Side-chain replacements in a minibinder against a CARD domain-containing protein

The target was a CARD domain-containing protein from Rhabditidae.

Target sequence: MAVSCSQAVADIRATQAQHLDSLRPTLHGLNIKDIVPILVARNVLKSYEMGAVYSKDSIEAQVDVLIALLKTKSHWIGPLTDALIRNGQAPVAKKLLELQANA

Starting binder sequence: MDADEILRKKLFAQIFLIALSLAEGSISRRKAIRKLRRIIRSLRRLIRRARRRGDRERERRFRRNVRQAREVIRYARNGEGDLDEFFDRYLDDL

All structures and effects reported here were predicted by computation, not measured.

1. L91F, in binder helix 4, gave a predicted gain in binding. Leu91 had rested against target Gly78, Thr81 and Asp82; phenylalanine kept these contacts and also reached Ile85, as did binder Leu20. Covering this hydrophobic target residue may have contributed. The design became the parent, the best so far and the basis for further replacements.

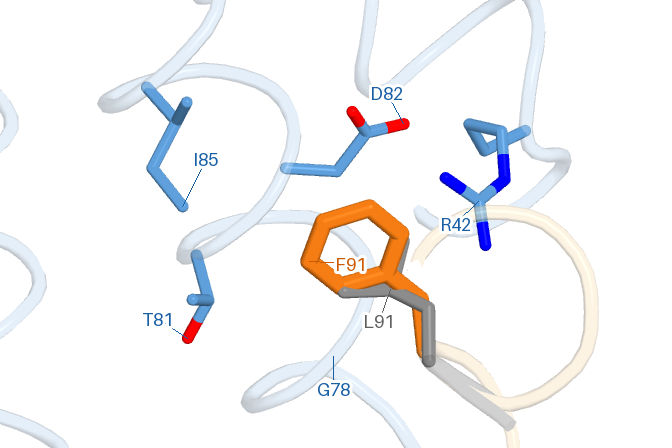
L91F, with the old side chain in gray, the new one in orange and target Arg42, Gly78, Thr81, Asp82 and Ile85 in blue. Here and below, any dashes link polar atoms that lie close in one sampled model; the text counts only contacts that most of the models share.

2. L94P, at the binder's C terminus, caused a large predicted loss and was discarded. Leu94 had lain against target Ile77, Gly78, Thr81 and Leu97, whereas the proline design could not be placed reliably on the target. Proline, with its short reach and constrained backbone, probably could not cover this largely nonpolar patch.

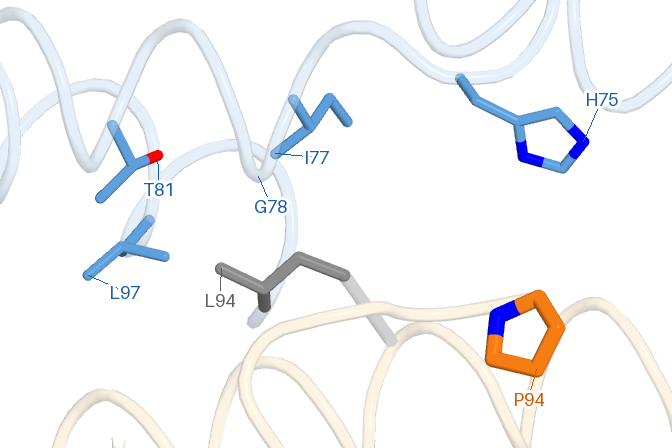
L94P laid onto the parent's pose, with target His75, Ile77, Gly78, Thr81 and Leu97.

3. With A23R, in helix 1, computed binding went up, and the design became the parent. Ala23 had made no stable contact, and arginine only grazed target Ile85 and Ala90. The benefit may have been indirect: binder Phe16 reached target Thr81, binder Leu20 reached target Ala93, and binder Ser26 hydrogen-bonded to target Lys94, although Phe91 drew away from target Thr81 and Ile85.

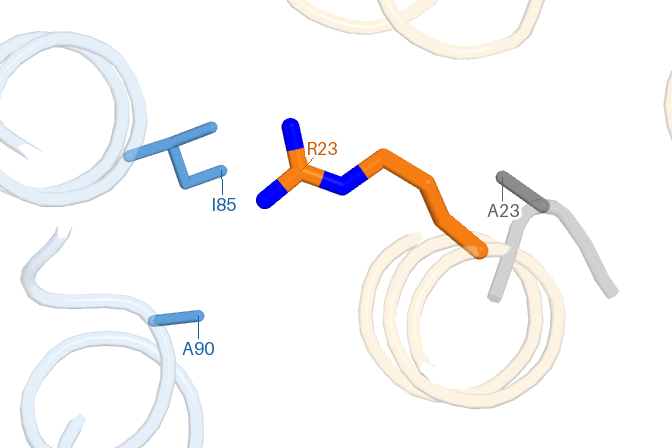
A23R with target Ile85 and Ala90.

4. The reversion F91L sharply reduced predicted binding, so Phe91 stayed. In this parent the ring touched target Arg42, Gly78, Pro79 and Asp82, while leucine reached only Gly78 and Asp82. Binder Phe87 also lost target Ile85. As in design 1, leucine appeared to suit this site less well than phenylalanine.

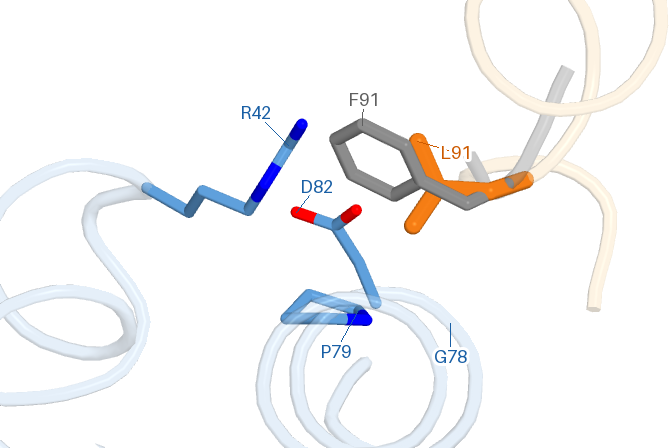
F91L with target Arg42, Gly78, Pro79 and Asp82.

5. K10Y+A13K+R23A, all in helix 1, was expected to be a far weaker binder and was dropped. No reliable bound arrangement emerged. In the parent, Lys10 had hydrogen-bonded to the backbone of target Ala103, and Ala13 had sat against target Gln100 and Ala101. Lysine may have crowded the alanine's site, but the design also undid A23R, and the effects could not be separated.

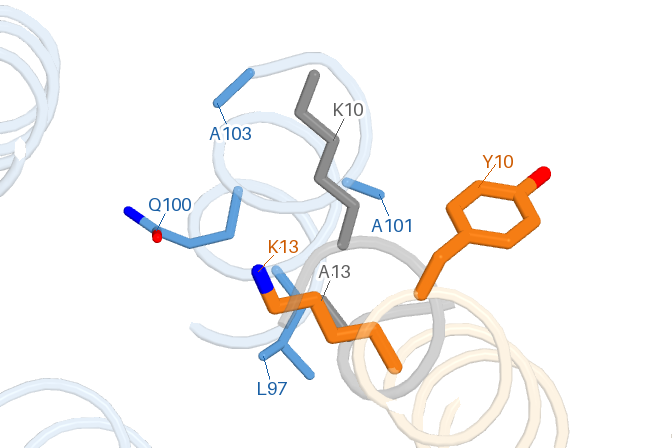
K10Y and A13K with target Leu97, Gln100, Ala101 and Ala103.

6. Computed binding went down steeply with F16L+L17A+S26F, and the parent was retained. In helix 1, Leu16 kept target Leu97 but lost Thr81, while Ala17 only brushed target Leu97 and Glu98, where leucine had covered these and Lys94. In the following loop, Phe26 exchanged a hydrogen bond to target Lys94 for a packing contact. Shrinking the hydrophobic face of helix 1 was a plausible cause, though no replacement was tested alone.

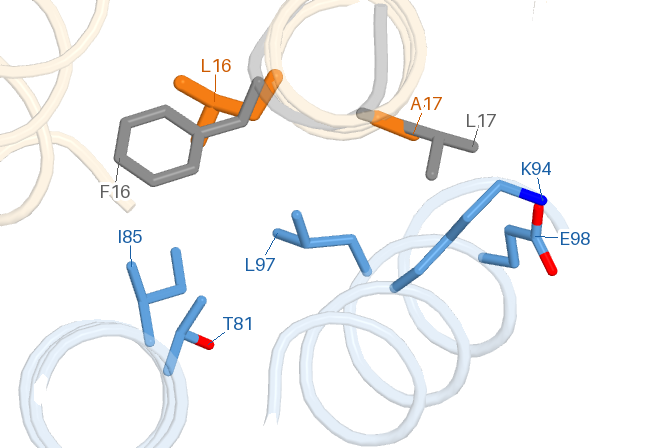
L17A and F16L with target Thr81, Ile85, Lys94, Leu97 and Glu98.

7. D2L+K9M+F91A improved predicted binding and became the parent. Early in helix 1, Leu2 met target Ala8 and Ile12, where aspartate had made no lasting contact, and Met9 lay against target Ile12, where lysine had only grazed Gln100. In helix 4, Ala91 kept only target Gly78, while binder Asp88 and Asp92 gained salt bridges to target Arg42. Either the nonpolar contacts around Ile12 or a reseating of helix 4 could have produced the gain.

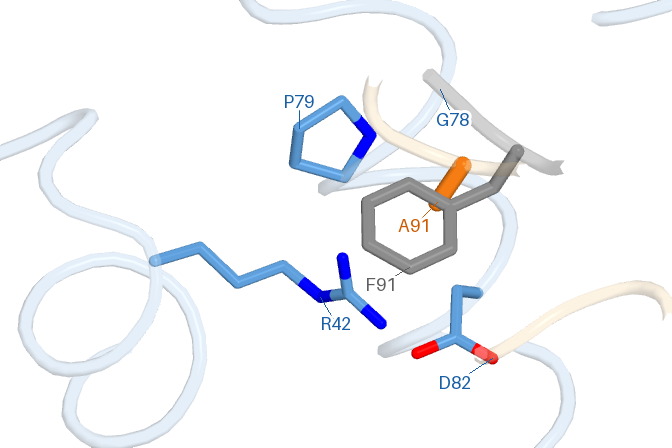
F91A with target Arg42, Gly78, Pro79 and Asp82.

8. A13P+E24L+D88I was expected to hurt binding and was not kept. Pro13 held target Gln100 but lost Ala101. Leu24, late in helix 1, traded a salt bridge to target Lys94 for packing against Ala90 and Lys94, and Ile88 gave up the bridge to target Arg42 while touching Arg86. Proline lacks the backbone NH that a helix needs and may have distorted helix 1, but its share of the loss was unresolved.

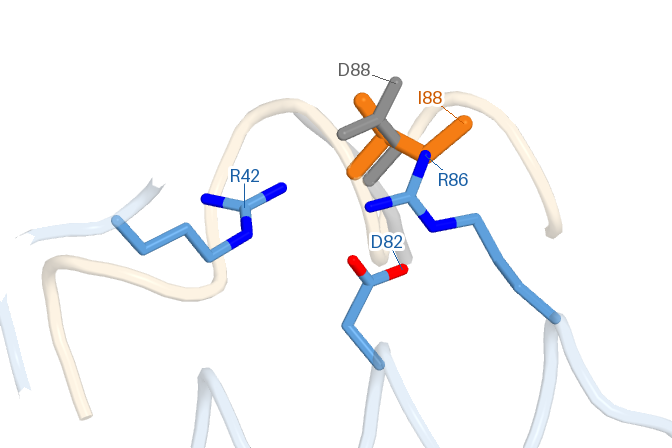
D88I with target Arg42, Asp82 and Arg86.

9. K10R+S21E+D88R left predicted binding essentially unchanged, and the parent stood. Arg10 preserved the hydrogen bond to target Ala103, and Glu21, like serine, only skimmed target Lys94. Arg88 lost the salt bridge to target Arg42 and came near the like-charged Arg86, but its backbone still bonded to Arg42. The replacements were either individually tolerated or offset one another.

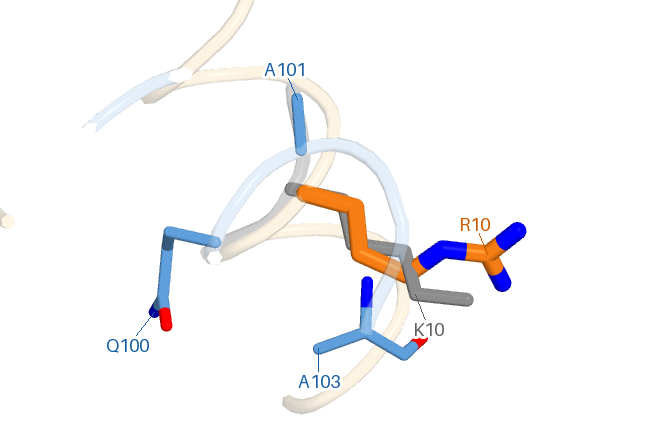
K10R with target Gln100, Ala101 and Ala103.

10. L20F+R23I+D88K produced a large predicted loss and was rejected. Leu20, in helix 1, had fitted among target Ile85, Ala93 and Lys94; phenylalanine instead met Ile85, Ala90 and Leu97. Ile23 made no stable contact, and Lys88 kept only a backbone hydrogen bond to target Arg42. Since design 9 had accommodated a positive charge at binder position 88, the bulkier ring or the removal of Arg23 seemed the likelier cause.

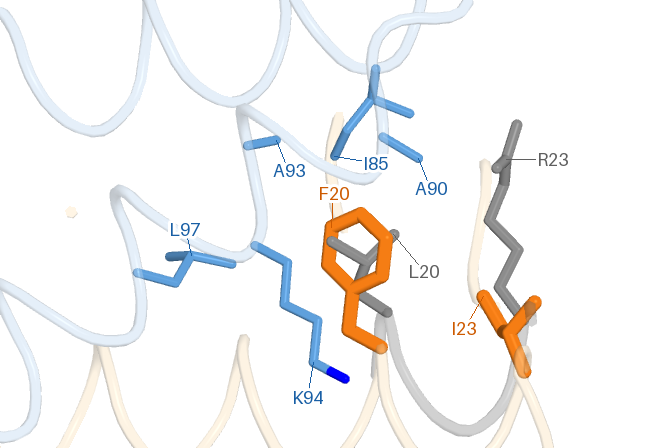
L20F and R23I with target Ile85, Ala90, Ala93, Lys94 and Leu97.

11. Computed binding held about level with I6R+Q14A+D88R, which was not adopted. In helix 1, Arg6 exchanged contact with target Ile12 for a salt bridge to Asp11, and Ala14 retained only a trace of glutamine's contact with target Ala101. Arg88 kept its backbone hydrogen bonds to target Arg42 and Asp82. The new charge pair may have compensated for the lost contacts.

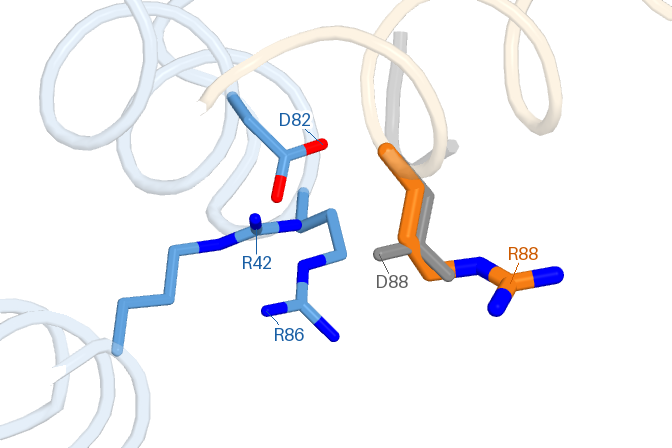
D88R with target Arg42, Asp82 and Arg86.

12. K10R alone made no appreciable difference to predicted binding and was not kept. Arginine, long and cationic like lysine, bonded to the backbone of target Ala103 and leaned on Ala101 instead of Ala103. The salt bridge from binder Glu24 to target Lys94 disappeared, suggesting that it contributed little.

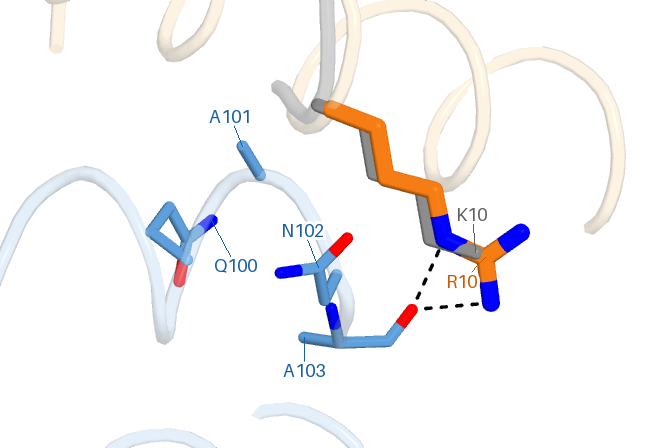
K10R with target Gln100, Ala101, Asn102 and Ala103.

13. S21E, in helix 1, was expected neither to help nor to hurt, and the parent remained. Where serine had scarcely reached target Lys94, glutamate formed a salt bridge, but it also approached the like-charged target Glu98, and binder Glu24 lost its own bridge to Lys94. One charge pair had apparently substituted for another.

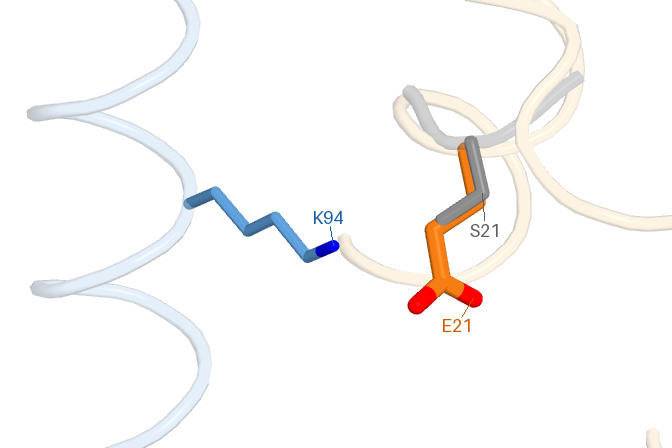
S21E with target Lys94.

14. With D88R alone, computed binding stayed about the same, and Asp88 was retained. Arginine gave up the salt bridge to target Arg42 and swapped one like-charged target neighbor, Asp82, for another, Arg86. Its backbone hydrogen bond to Arg42 persisted, and binder Asp92 gained a hydrogen bond to target His75. A negative charge at position 88 thus appeared dispensable.

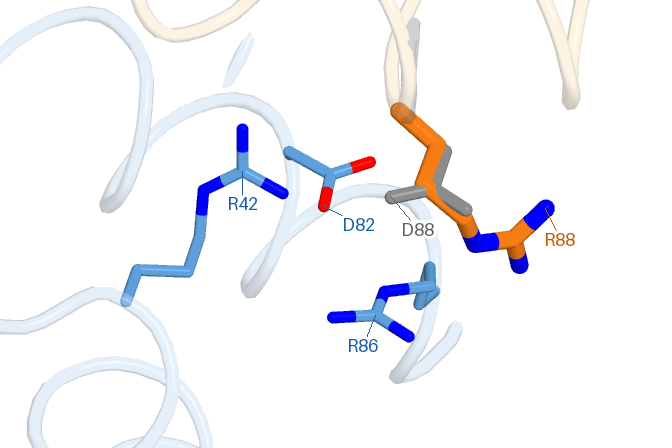
D88R with target Arg42, Asp82 and Arg86.

15. A91L greatly reduced predicted binding and was discarded. Leucine added target Thr81 and Asp82 to alanine's contact with Gly78, but binder Asp88 lost both its backbone hydrogen bond and its salt bridge to target Arg42. The branched side chain may have shifted helix 4. Size alone could not account for this, because the larger phenylalanine had also outperformed leucine.

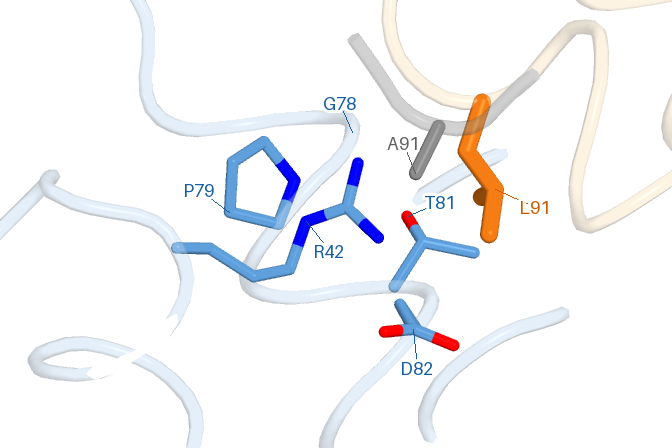
A91L with target Arg42, Gly78, Pro79, Thr81 and Asp82.

16. A13F+E24D+D88Y was expected to be a much weaker binder and was set aside. Phe13 added target Ile77 to Gln100 and Ala101, Asp24 kept the bridge to target Lys94, and Tyr88 lost the bridge to target Arg42 while touching Arg86. Binder Leu2, Lys10 and Gln14 all lost packing contacts, suggesting that the ring at position 13 displaced helix 1, although that replacement was not isolated.

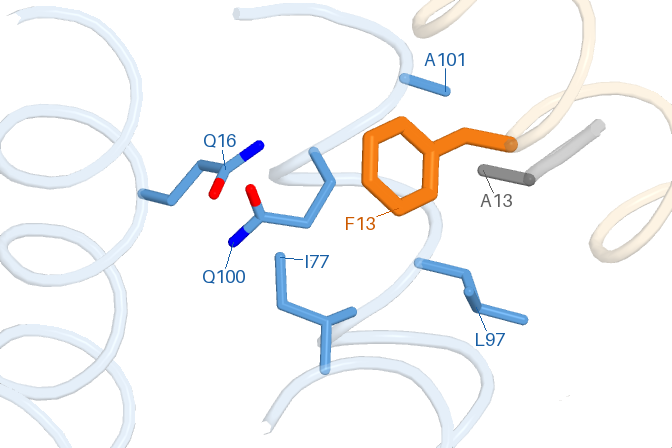
A13F with target Gln16, Ile77, Leu97, Gln100 and Ala101.

17. K10M+L20A+E24L brought a large predicted loss and was not carried forward. Met10 lacked the hydrogen bond to target Ala103. Ala20 withdrew from target Ile85, Ala93 and Lys94 and merely grazed Leu97, while Leu24 replaced its salt bridge with contacts to target Ala90, Pro91 and Lys94. Vacating the hydrophobic site of binder Leu20 was a likely but unproven cause.

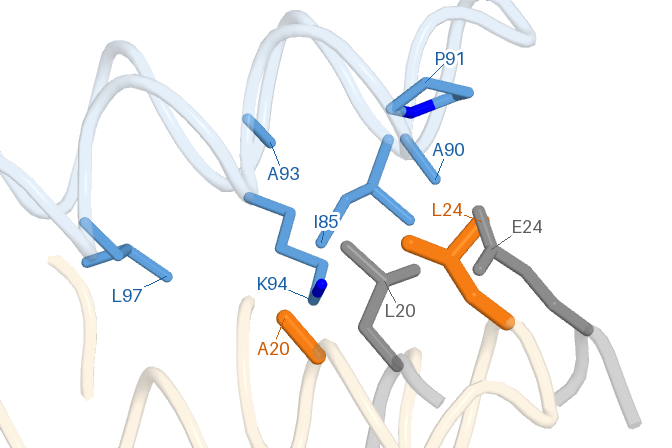
L20A and E24L with target Ile85, Ala90, Pro91, Ala93, Lys94 and Leu97.

18. I6M left computed binding about where it was, and the parent was kept. Methionine, also nonpolar, lay against target Ile12 as isoleucine had. Binder Lys10 moved from target Ala103 to Ala101, suggesting that its hydrogen bond was not essential.

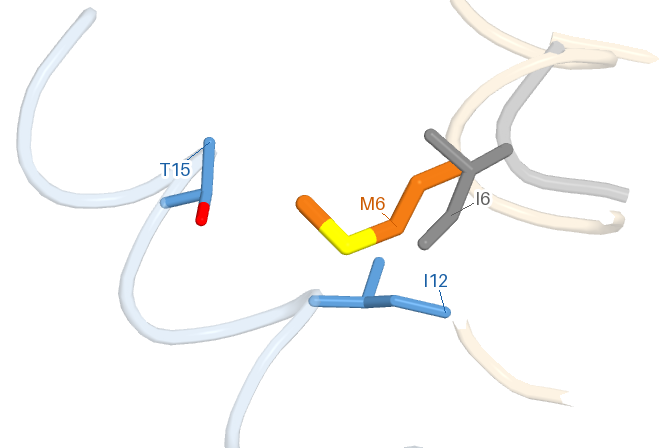
I6M with target Ile12 and Thr15.

The best design overall was design 7, which differed from the start by D2L+K9M+A23R+L91A. It was expected to be a much stronger binder than the starting design, and its interface was modelled with confidence.

Final binder sequence: MLADEILRMKLFAQIFLIALSLREGSISRRKAIRKLRRIIRSLRRLIRRARRRGDRERERRFRRNVRQAREVIRYARNGEGDLDEFFDRYADDL

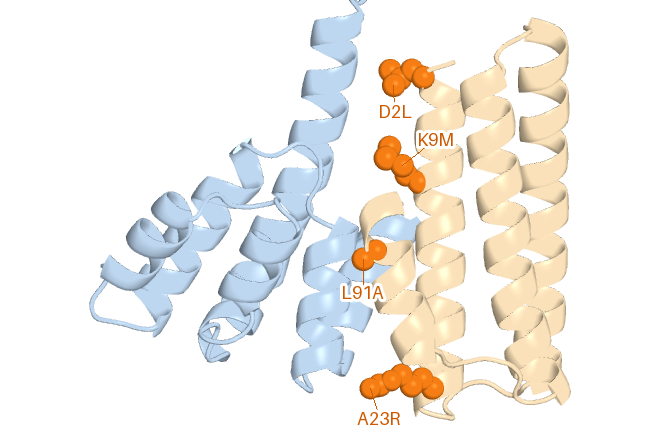
The final complex, with the target in pale blue, the binder in pale orange and side chains that differ from the start as orange spheres.

The predictions favored a binder with a long nonpolar face on helix 1. Binder Phe16 and Leu17 covered target Leu97, binder Leu20 fitted among target Ile85, Ala93 and Lys94, and the small binder Ala13 sat against target Gln100 and Ala101. Designs that shrank positions 16 and 17, resized position 20, or put lysine, proline or phenylalanine at 13 all lost predicted binding, though always alongside other replacements. Binder Leu2 and Met9 extended this face over target Ile12 as part of a favorable combination, and Arg23 helped on its own despite little direct contact.

At the binder's other end, the predictions favored Ala91 against target Gly78 (or phenylalanine, in the earlier parents) and Leu94 against target Ile77 and Gly78, with binder Phe87 on target Ile85. Leucine at 91 and proline at 94 were the clearest choices to avoid. Polar binder positions were more forgiving: arginine at 10 or 88 and glutamate at 21 were tolerated without predicted gain, suggesting that this target rewarded well-fitted nonpolar side chains more than any particular salt bridge.